Interviewer: What is the target here?

Designer: A family 2 glycosyl transferase from the bacterium Mesoflavibacter, though the sequence may be just one domain of it. Enzymes of this family transfer sugars onto acceptor molecules.

Interviewer: These are the two starting chains.
Target: MKTGVIIIFHNNAKDVNPSIFIENIIKVSDLKICFVNNNSRDNTAFILEIIADRCDNVSLVNIKKTKSDISAIRAGARFMNSRYNLDKIAYVSTNLLNTKYHGLNALIHAIVDNQEDILNYNKSVFEAKKQNSIFKSMFSLVDYLKTLKTNNAFINLQRLSKL
Starting binder, a minibinder of 74 residues: SEEDEKINKEFASELDSIIKEYEKNKDSMSDEEKAELRQQGNEAISKLMEDTDDDAISAESLKQLLKFIDVFFQ

Structure prediction before any mutation:
């Protein structure tokens, strides 16, 4: 199945090690990744551009006026649907994450470690409720990862958040 | 701040040293040795990101970061 992943960034320069991102993104070349920079004021755009320039499966969308997470996700989805024939798109907004340990480097590690589950995710009637947030074929990456039976520290941290 | 300037200066120096060691020895280095040197750079980058205020990463640090990426990831 052809799968996209949208990651929304806003002022995350300190949360991203571009070397670690590049090292890990090359391991998930079957995923098409879209970075959406939501009008960051720090070095986020520069850091994301370094990564996108080195990874053929990464695209960068720069939004020049701060938008809601939903609007930023829509911008990413429109870009990805114009470029690829995707069956589904996972999304994650960095402002909804608990990044207490290792920033967003832990998110990219979690994507690599669970890439087969992400690629094989099939939208079922049983879980369809969480996938109706924005677009017919989209789902929350973190909500999906939380359903997996895995002992991943980043995923466990997200399970404990908001409760 | 003075603390941010110190952190950036140490980072730029550390990456410069890593890059020079790689460029000097790369033809005789094993894949494992190259990975270890890259990991030293990864750790320095993570420390800079962790220790520096949100927008206090210097232009020289960004230049050294880009050079490190160019050298190790072509």
């Amino acid at each position: 199945m052809k799968t996209g992943v949208i990651i929304i960034f806003h002022n995350n320069a300190k949360d991203v090690n571009p070397s670690i991102f590049i090292e890990n993104i090359i391991k998930v070349s079957d995923l098409k990744i879209c970075f959406v920079n939501n009008n960051s004021r720090d070095n986020t755009a520069f850091i994301l551009e370094i990564i996108a320039d080195r990874c053929d499966n990464v695209s960068l969308v720069n939004i020049k006026k701060t938008k809601s997470d939903i609007s930023a996700i829509r911008a990413g989805a429109r870009f990805m649907n114009s470029r690829y024939n995707l069956d589904k798109i996972a999304y994650v907004s960095t402002n909804l994450l608990n990044t207490k340990y290792h920033g967003l480097n832990a998110l990219i590690h979690a994507i690599v470690d669970n890439q087969e589950d992400i690629l094989n995710y099939n939208k079922s009637v049983f879980e369809a409720k969480k996938q109706n947030s924005i677009f017919k074929s989209m789902f929350s990456l973190v909500d999906y990862l939380k359903t997996l039976k895995t002992n991943n520290a980043f995923i466990n941290l997200q399970r404990l958040s908001k409760l | 701040s003075e603390e941010d300037e110190k952190i950036n200066k140490e980072f730029a120096s550390e990456l410069d040293s890593i890059i020079k060691e790689y460029e000097k020895n790369k033809d005789s280095m094993s894949d494992e040795e190259k990975a270890e040197l890259r990991q030293q750079g990864n750790e320095a980058i993570s420390k800079l990101m962790e220790d520096t205020d949100d927008d206090a990463i210097s232009a020289e640090s960004l230049k050294q970061l880009l050079k490190f990426i160019d050298v190790f990831f072509q």

Designer: Everything said here about structure or binding is a model's prediction, and none of it has been measured in a laboratory.

Interviewer: Which part of the target does the binder face?

Designer: Mostly helices, with residues such as K14, P18, S19, I22, E23, F46, I50 and R54, plus loop residues V16, N17, R41, D42 and N43. So it is a greasy groove with charges around it: K14 and R54 are positive, E23 and D42 negative. In the starting model, binder helix 2 covers the stretch from K14 to E23, with R38 paired to target E23. Helix 3 lays leucines and I69 against target P18, F46 and I50, and D70 pairs with target R54.

Interviewer: Take D53G, in the loop between those helices. What does D53 do?

Designer: It only grazes target K14. The substitution is predicted to be beneficial, by a plain margin, so G53 is carried forward. G53 touches K14 just as lightly, so the contacts don't explain the gain; glycine's flexibility may suit the loop.

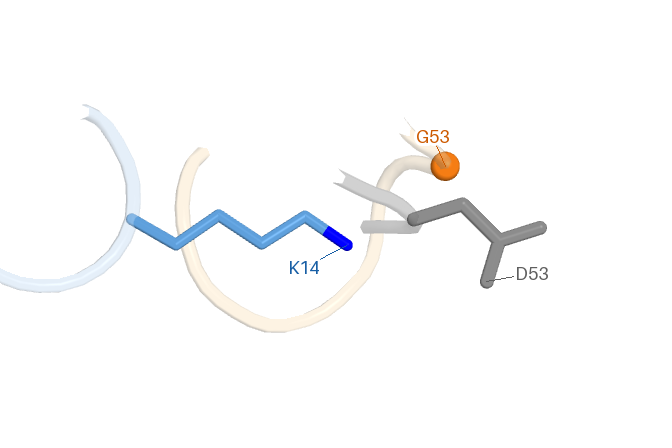
D53G beside target K14, with the old side chain in gray, the new one in orange and the target's residues in blue. Each close-up shows one of several predicted models, with close polar atoms joined by dashes; the text follows the consensus of the predictions, so the two can differ.

Interviewer: On that background, what about F73Y, near the binder's end?

Designer: F73 rests on target S19, I22 and E23. Predicted binding is much reduced, and F73 stays. Y73 keeps all three contacts and adds a hydrogen bond to E23, while R38 loses its packing against E23. Those changes don't account for so large a drop; the added polar group may simply sit poorly beside greasy I22.

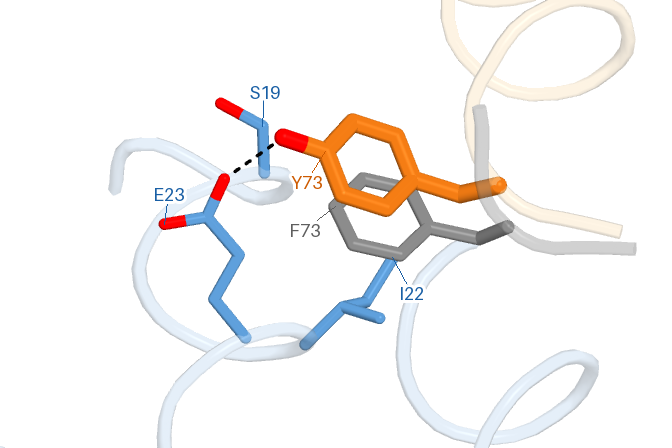
F73Y with target S19, I22 and E23.

Interviewer: Now a pair on helix 2, N42F with M49S.

Designer: N42 hydrogen-bonds to target N17 through its backbone, also bonds to S19 and E23, and lies against I20. M49 covers K14 and I47. Together the substitutions are predicted to weaken binding severely, so both are dropped. The model no longer places the binder reliably, leaving no new contacts to read. The pair puts a greasy ring where polar partners wait and a small polar group where a greasy one was, a likely double mismatch.

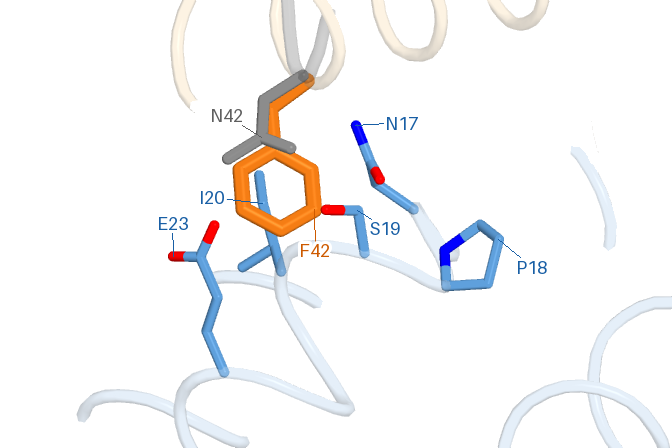
N42F laid onto the earlier design's pose, with target N17, P18, S19, I20 and E23.

Interviewer: And I45N together with L66Q?

Designer: I45 sits against target N17, and L66 against F46 and I50. This variant is expected to hurt badly, and the best design so far is unchanged. N45 gains a hydrogen bond to S19, but Q66 keeps only I50. L62 picks up N43, while R38 loses packing on E23 and N42 loses I20. Swapping two greasy side chains for polar ones probably costs more than one new hydrogen bond returns.

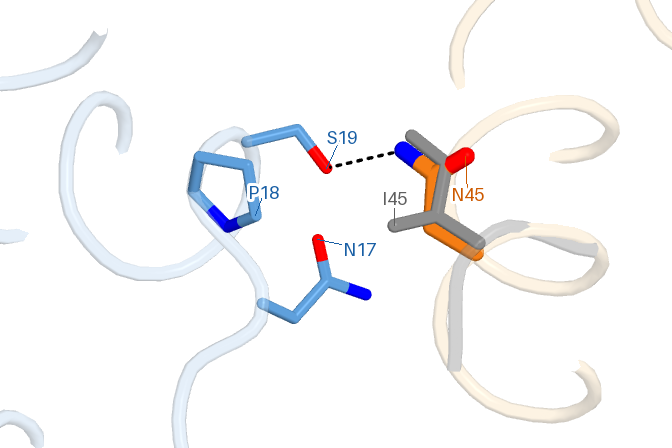
I45N with target N17, P18 and S19.

Interviewer: L65F keeps the position greasy. What does L65 touch?

Designer: Target P18 and I50, from helix 3. Predicted affinity decreases sharply, and L65 is retained. The variant has no dependable placement on the target, so its contacts can't be compared. The ring may be too bulky for the space leucine fills.

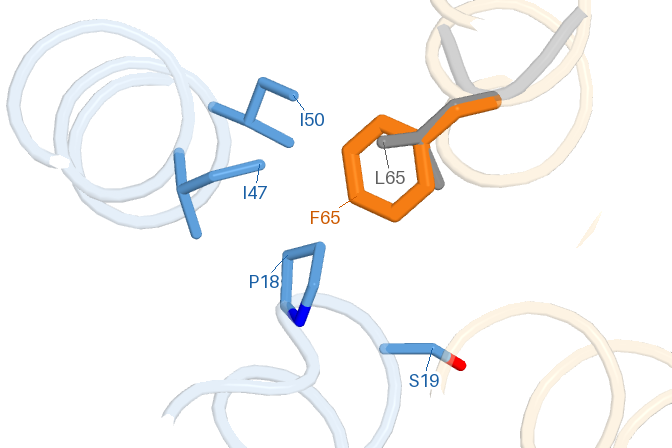
L65F laid onto the earlier design's pose, with target P18, S19, I47 and I50.

Interviewer: What happens with a ring at position 45 instead, as I45F?

Designer: I45 touches target N17. Here the substitution is predicted to be deleterious, plainly though not drastically, and it is not kept. F45 reaches both N17 and P18, and I69 also gains P18. Yet R38 loses packing on E23, N42 its hydrogen bond to E23, and S46 its hydrogen bond to N17. The larger side chain may be disturbing its polar neighbors.

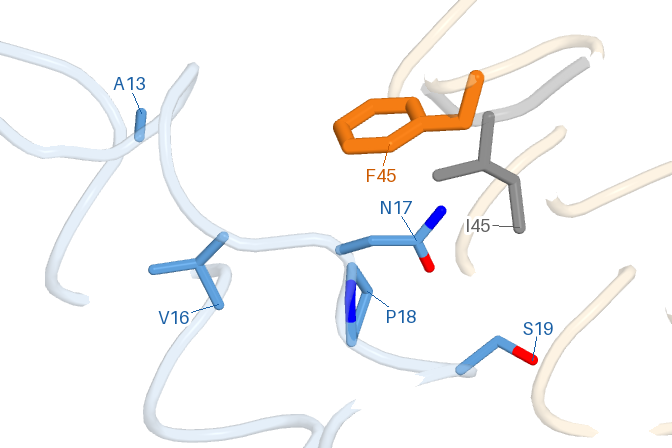
I45F with target A13, V16, N17, P18 and S19.

Interviewer: Suppose I45F comes with S46N.

Designer: I45 again touches target N17, and S46 hydrogen-bonds to that same residue. The pair is predicted to weaken binding by a large margin, so neither is carried forward. F45 again meets N17 and P18, and N46 does hydrogen-bond to N17. L62 gains N43, but binder D55 now lies close to target D42, and two negative charges repel. That may add to the cost of the ring.

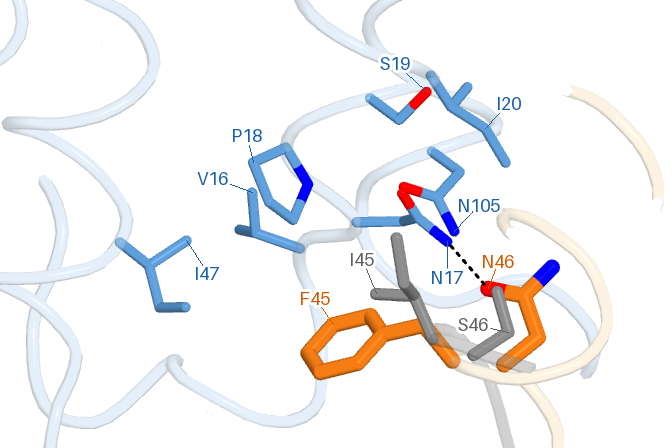
I45F and S46N with target V16, N17, P18, S19, I20, I47 and N105.

Interviewer: R38Y removes a charge. What was it doing?

Designer: R38 forms a salt bridge with target E23 and packs against it. Predicted binding is plainly reduced, and R38 stays. The binder shifts on the target, and Y38 ends up only brushing A153. N42 loses its hydrogen bond to E23, and I69 loses I50 and R54. Tyrosine has no positive charge to offer E23, which probably loosens that end of the interface.

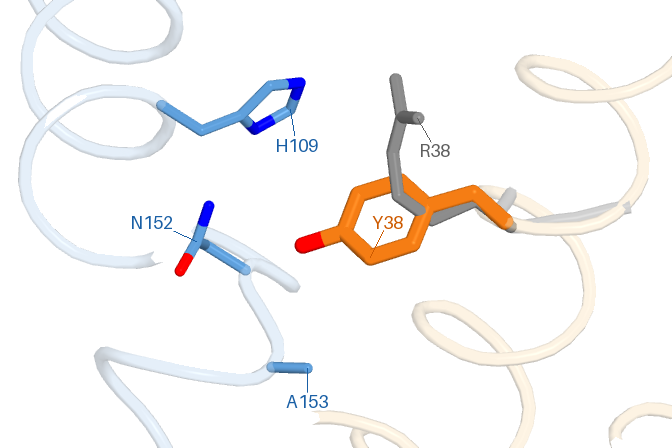
R38Y, with the old binder laid onto the new pose, and target H109, N152 and A153.

Interviewer: Next, S46V with I69L.

Designer: S46 holds its hydrogen bond to target N17, and I69 packs among S19, I22, I50 and R54. The combination is expected to hurt a great deal, and both original residues remain. The model settles on no trustworthy arrangement. Valine's side chain cannot hydrogen-bond to N17, which is one plausible cause, but the effect of I69L can't be separated from it.

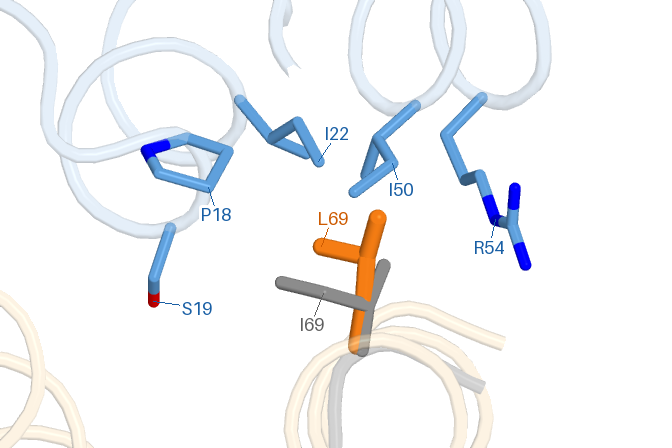
I69L laid onto the earlier design's pose, with target P18, S19, I22, I50 and R54.

Interviewer: The same two positions, but as S46E and I69M?

Designer: The old contacts are the same: S46 with target N17, and I69 with S19, I22, I50 and R54. Predicted affinity decreases plainly, and the variant is set aside. E46 hydrogen-bonds to N17 and N105, and M49 gains V16 and N17. M69, however, touches P18, S19 and I50, giving up I22 and R54, while R38 loses packing on E23 and N42 loses I20. Long, flexible methionine may fill this pocket less well than isoleucine.

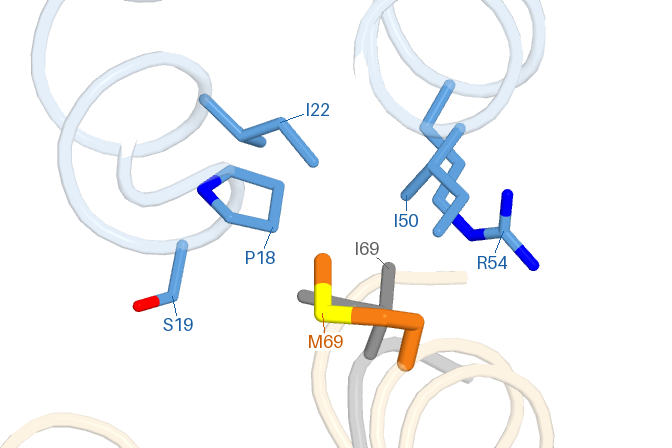
I69M with target P18, S19, I22, I50 and R54.

Interviewer: I45L and M49L look conservative. What do the originals touch?

Designer: I45 touches target N17, and M49 touches K14 and I47. Even so, the pair is predicted to be strongly deleterious, and neither is kept. No reliable placement emerges. Both positions stay greasy, so polarity can't be the reason; side-chain shape might be, but the contacts don't show it.

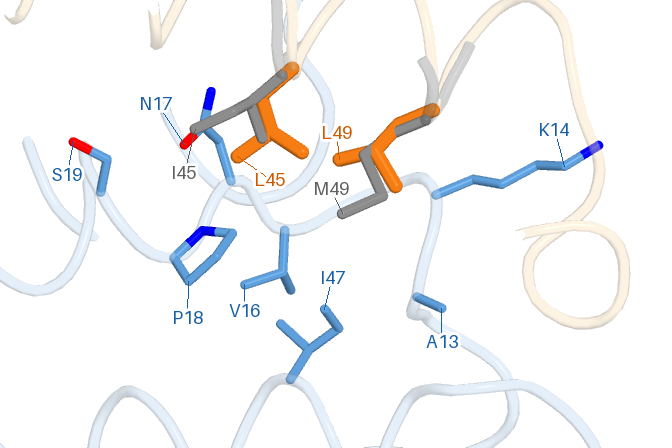
M49L and I45L laid onto the earlier design's pose, with target A13, K14, V16, N17, P18, S19 and I47.

Interviewer: And R38I with N42E, both near target E23?

Designer: R38 pairs with E23 there, and N42 hydrogen-bonds to target N17, S19 and E23 while resting on I20. Predicted binding is drastically reduced, so both are rejected. The model loses a firm position for the binder. The pair removes a positive charge and adds a negative one beside a negative target residue, so repulsion is the likely problem.

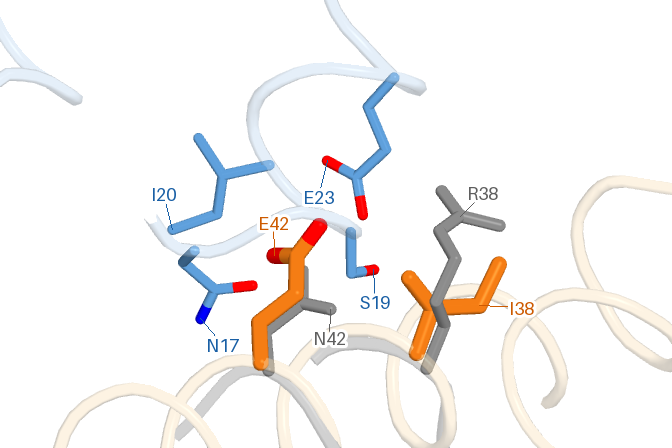
N42E and R38I laid onto the earlier design's pose, with target N17, S19, I20 and E23.

Interviewer: What about D55N, in the loop?

Designer: D55 lies against target D42. Predicted binding is essentially unchanged, and the best design so far keeps D55. N55 only skims R41, D42 and N43. D54 gains D42, while R38 loses packing on E23 and I69 loses I50. The charge at 55 seems to matter little, perhaps because its neighbor D42 is negative too.

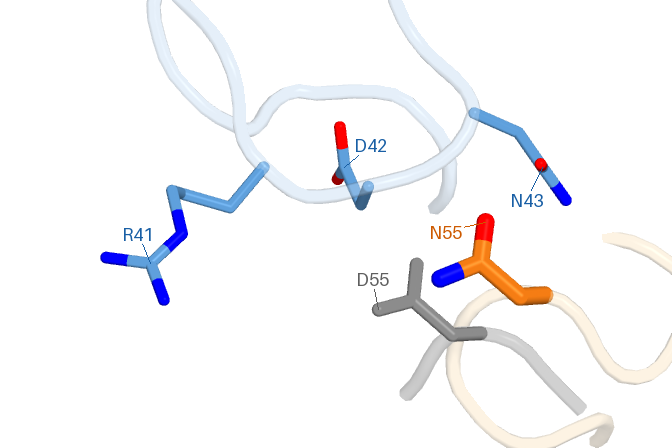
D55N with target R41, D42 and N43.

Interviewer: Then I57L alongside L65E.

Designer: I57 merely grazes target N43, while L65 packs on P18 and I50. This variant is predicted to bind far more weakly, and neither substitution is adopted. Its placement can't be trusted. A charged glutamate facing proline and isoleucine is the likelier culprit, though the pair doesn't prove it.

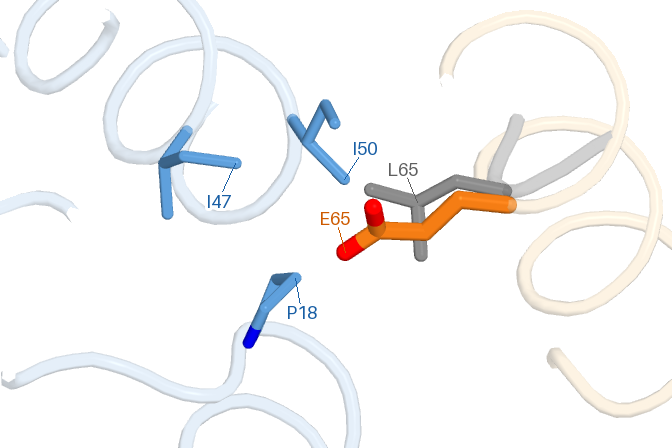
L65E laid onto the earlier design's pose, with target P18, I47 and I50.

Interviewer: How about D54I with L65I?

Designer: D54 makes a salt bridge with target K14, and L65 sits on P18 and I50. The two together are expected to hurt severely, so both originals stay. I54 keeps only a backbone hydrogen bond to K14, I65 meets P18 and I50 just lightly, and R38 loses packing on E23. Losing the charge pair and thinning the greasy contact could each contribute.

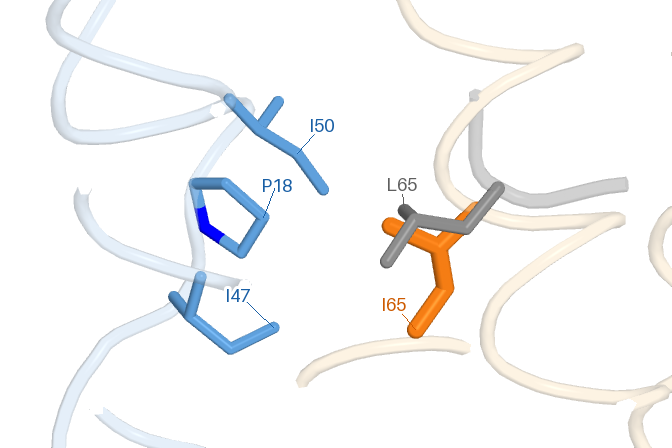
L65I with target P18, I47 and I50.

Interviewer: T52P puts a proline in the loop. What is at stake?

Designer: T52's backbone hydrogen bond to target K14. The substitution is predicted to weaken binding plainly, and T52 remains. P52 holds no lasting contact with the target. I57 gains a backbone hydrogen bond to N43, but N42 loses I20. Proline's rigid ring probably doesn't suit a spot where the backbone does the work.

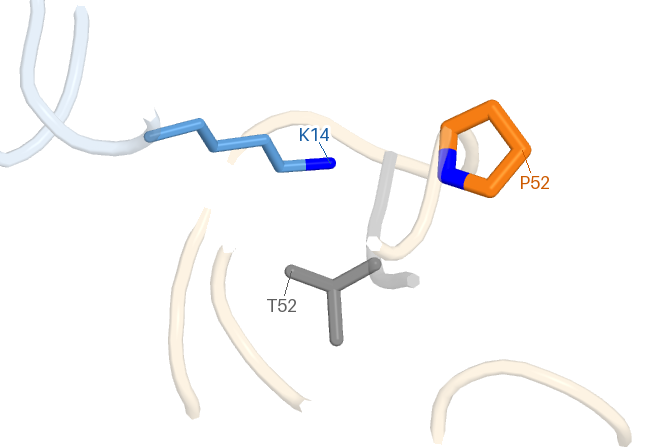
T52P, with the old binder laid onto the new pose, and target K14.

Interviewer: And L62G, on helix 3?

Designer: L62 packs against target F46. The change is predicted to be neutral, so L62 is left in place. G62 hardly reaches F46, but I45 gains P18, D54 gains D42 and I57 gains N43, while I69 loses I50. Those new contacts may offset the lost side chain.

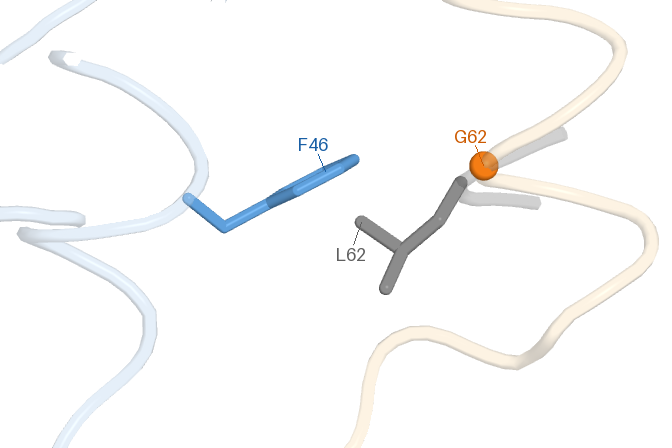
L62G with target F46.

Interviewer: Finally for helix 3, L66A with I69V.

Designer: L66 touches target F46 and I50; I69 touches S19, I22, I50 and R54. Together they are predicted to strengthen binding, by a plain margin, and both are carried forward with G53. A66 keeps F46, and V69 keeps I22 and I50. M49 gains V16 and N17, and L62 gains N43. Trimming two greasy side chains may let the helices settle closer, but the pair doesn't show which one matters.

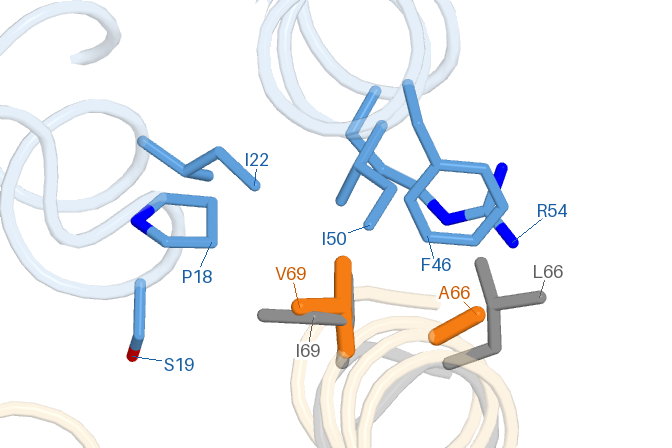
I69V and L66A with target P18, S19, I22, F46, I50 and R54.

Interviewer: So which design comes out best overall?

Designer: The one carrying D53G, L66A and I69V, with a large predicted improvement over the start.
Final binder: SEEDEKINKEFASELDSIIKEYEKNKDSMSDEEKAELRQQGNEAISKLMEDTGDDAISAESLKQLAKFVDVFFQ

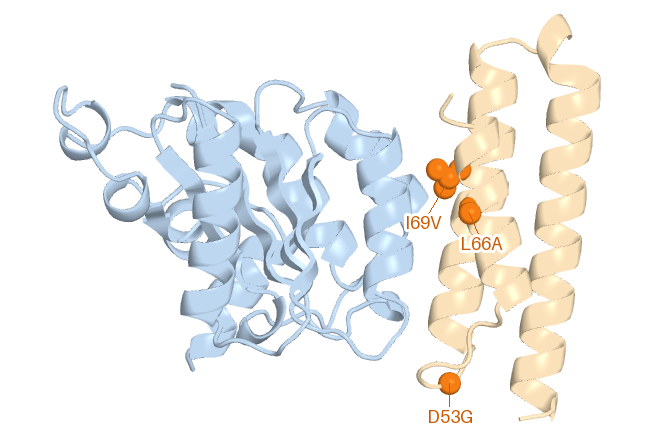
The whole final complex, with the target in pale blue, the binder in pale orange and the side chains that differ from the start as orange spheres.

Interviewer: What, then, does this target want from a binder?

Designer: The predictions favor a positive side chain at 38 for target E23, since tyrosine there is predicted to be worse. N42 looks well matched to its polar partners, and S46 to target N17, though 42 was changed only in pairs and 46 never alone. At 45, isoleucine is favored over phenylalanine; M49 is best left greasy, with less certainty.

In the loop, they favor glycine at 53, no proline at 52, and probably an acid at 54 for target K14. Positions 55 and 62 look tolerant.

On helix 3, leucine at 65 faces target P18 and I50, and phenylalanine there is predicted to be much worse. Small greasy residues at 66 and 69 are favored as a pair, and F73 should keep its plain ring. D70 pairs with target R54 but was never varied, so its worth is untested even in the model. What to avoid is extra bulk at 45 or 65, negative charge near target E23, and polar groups against the greasy groove.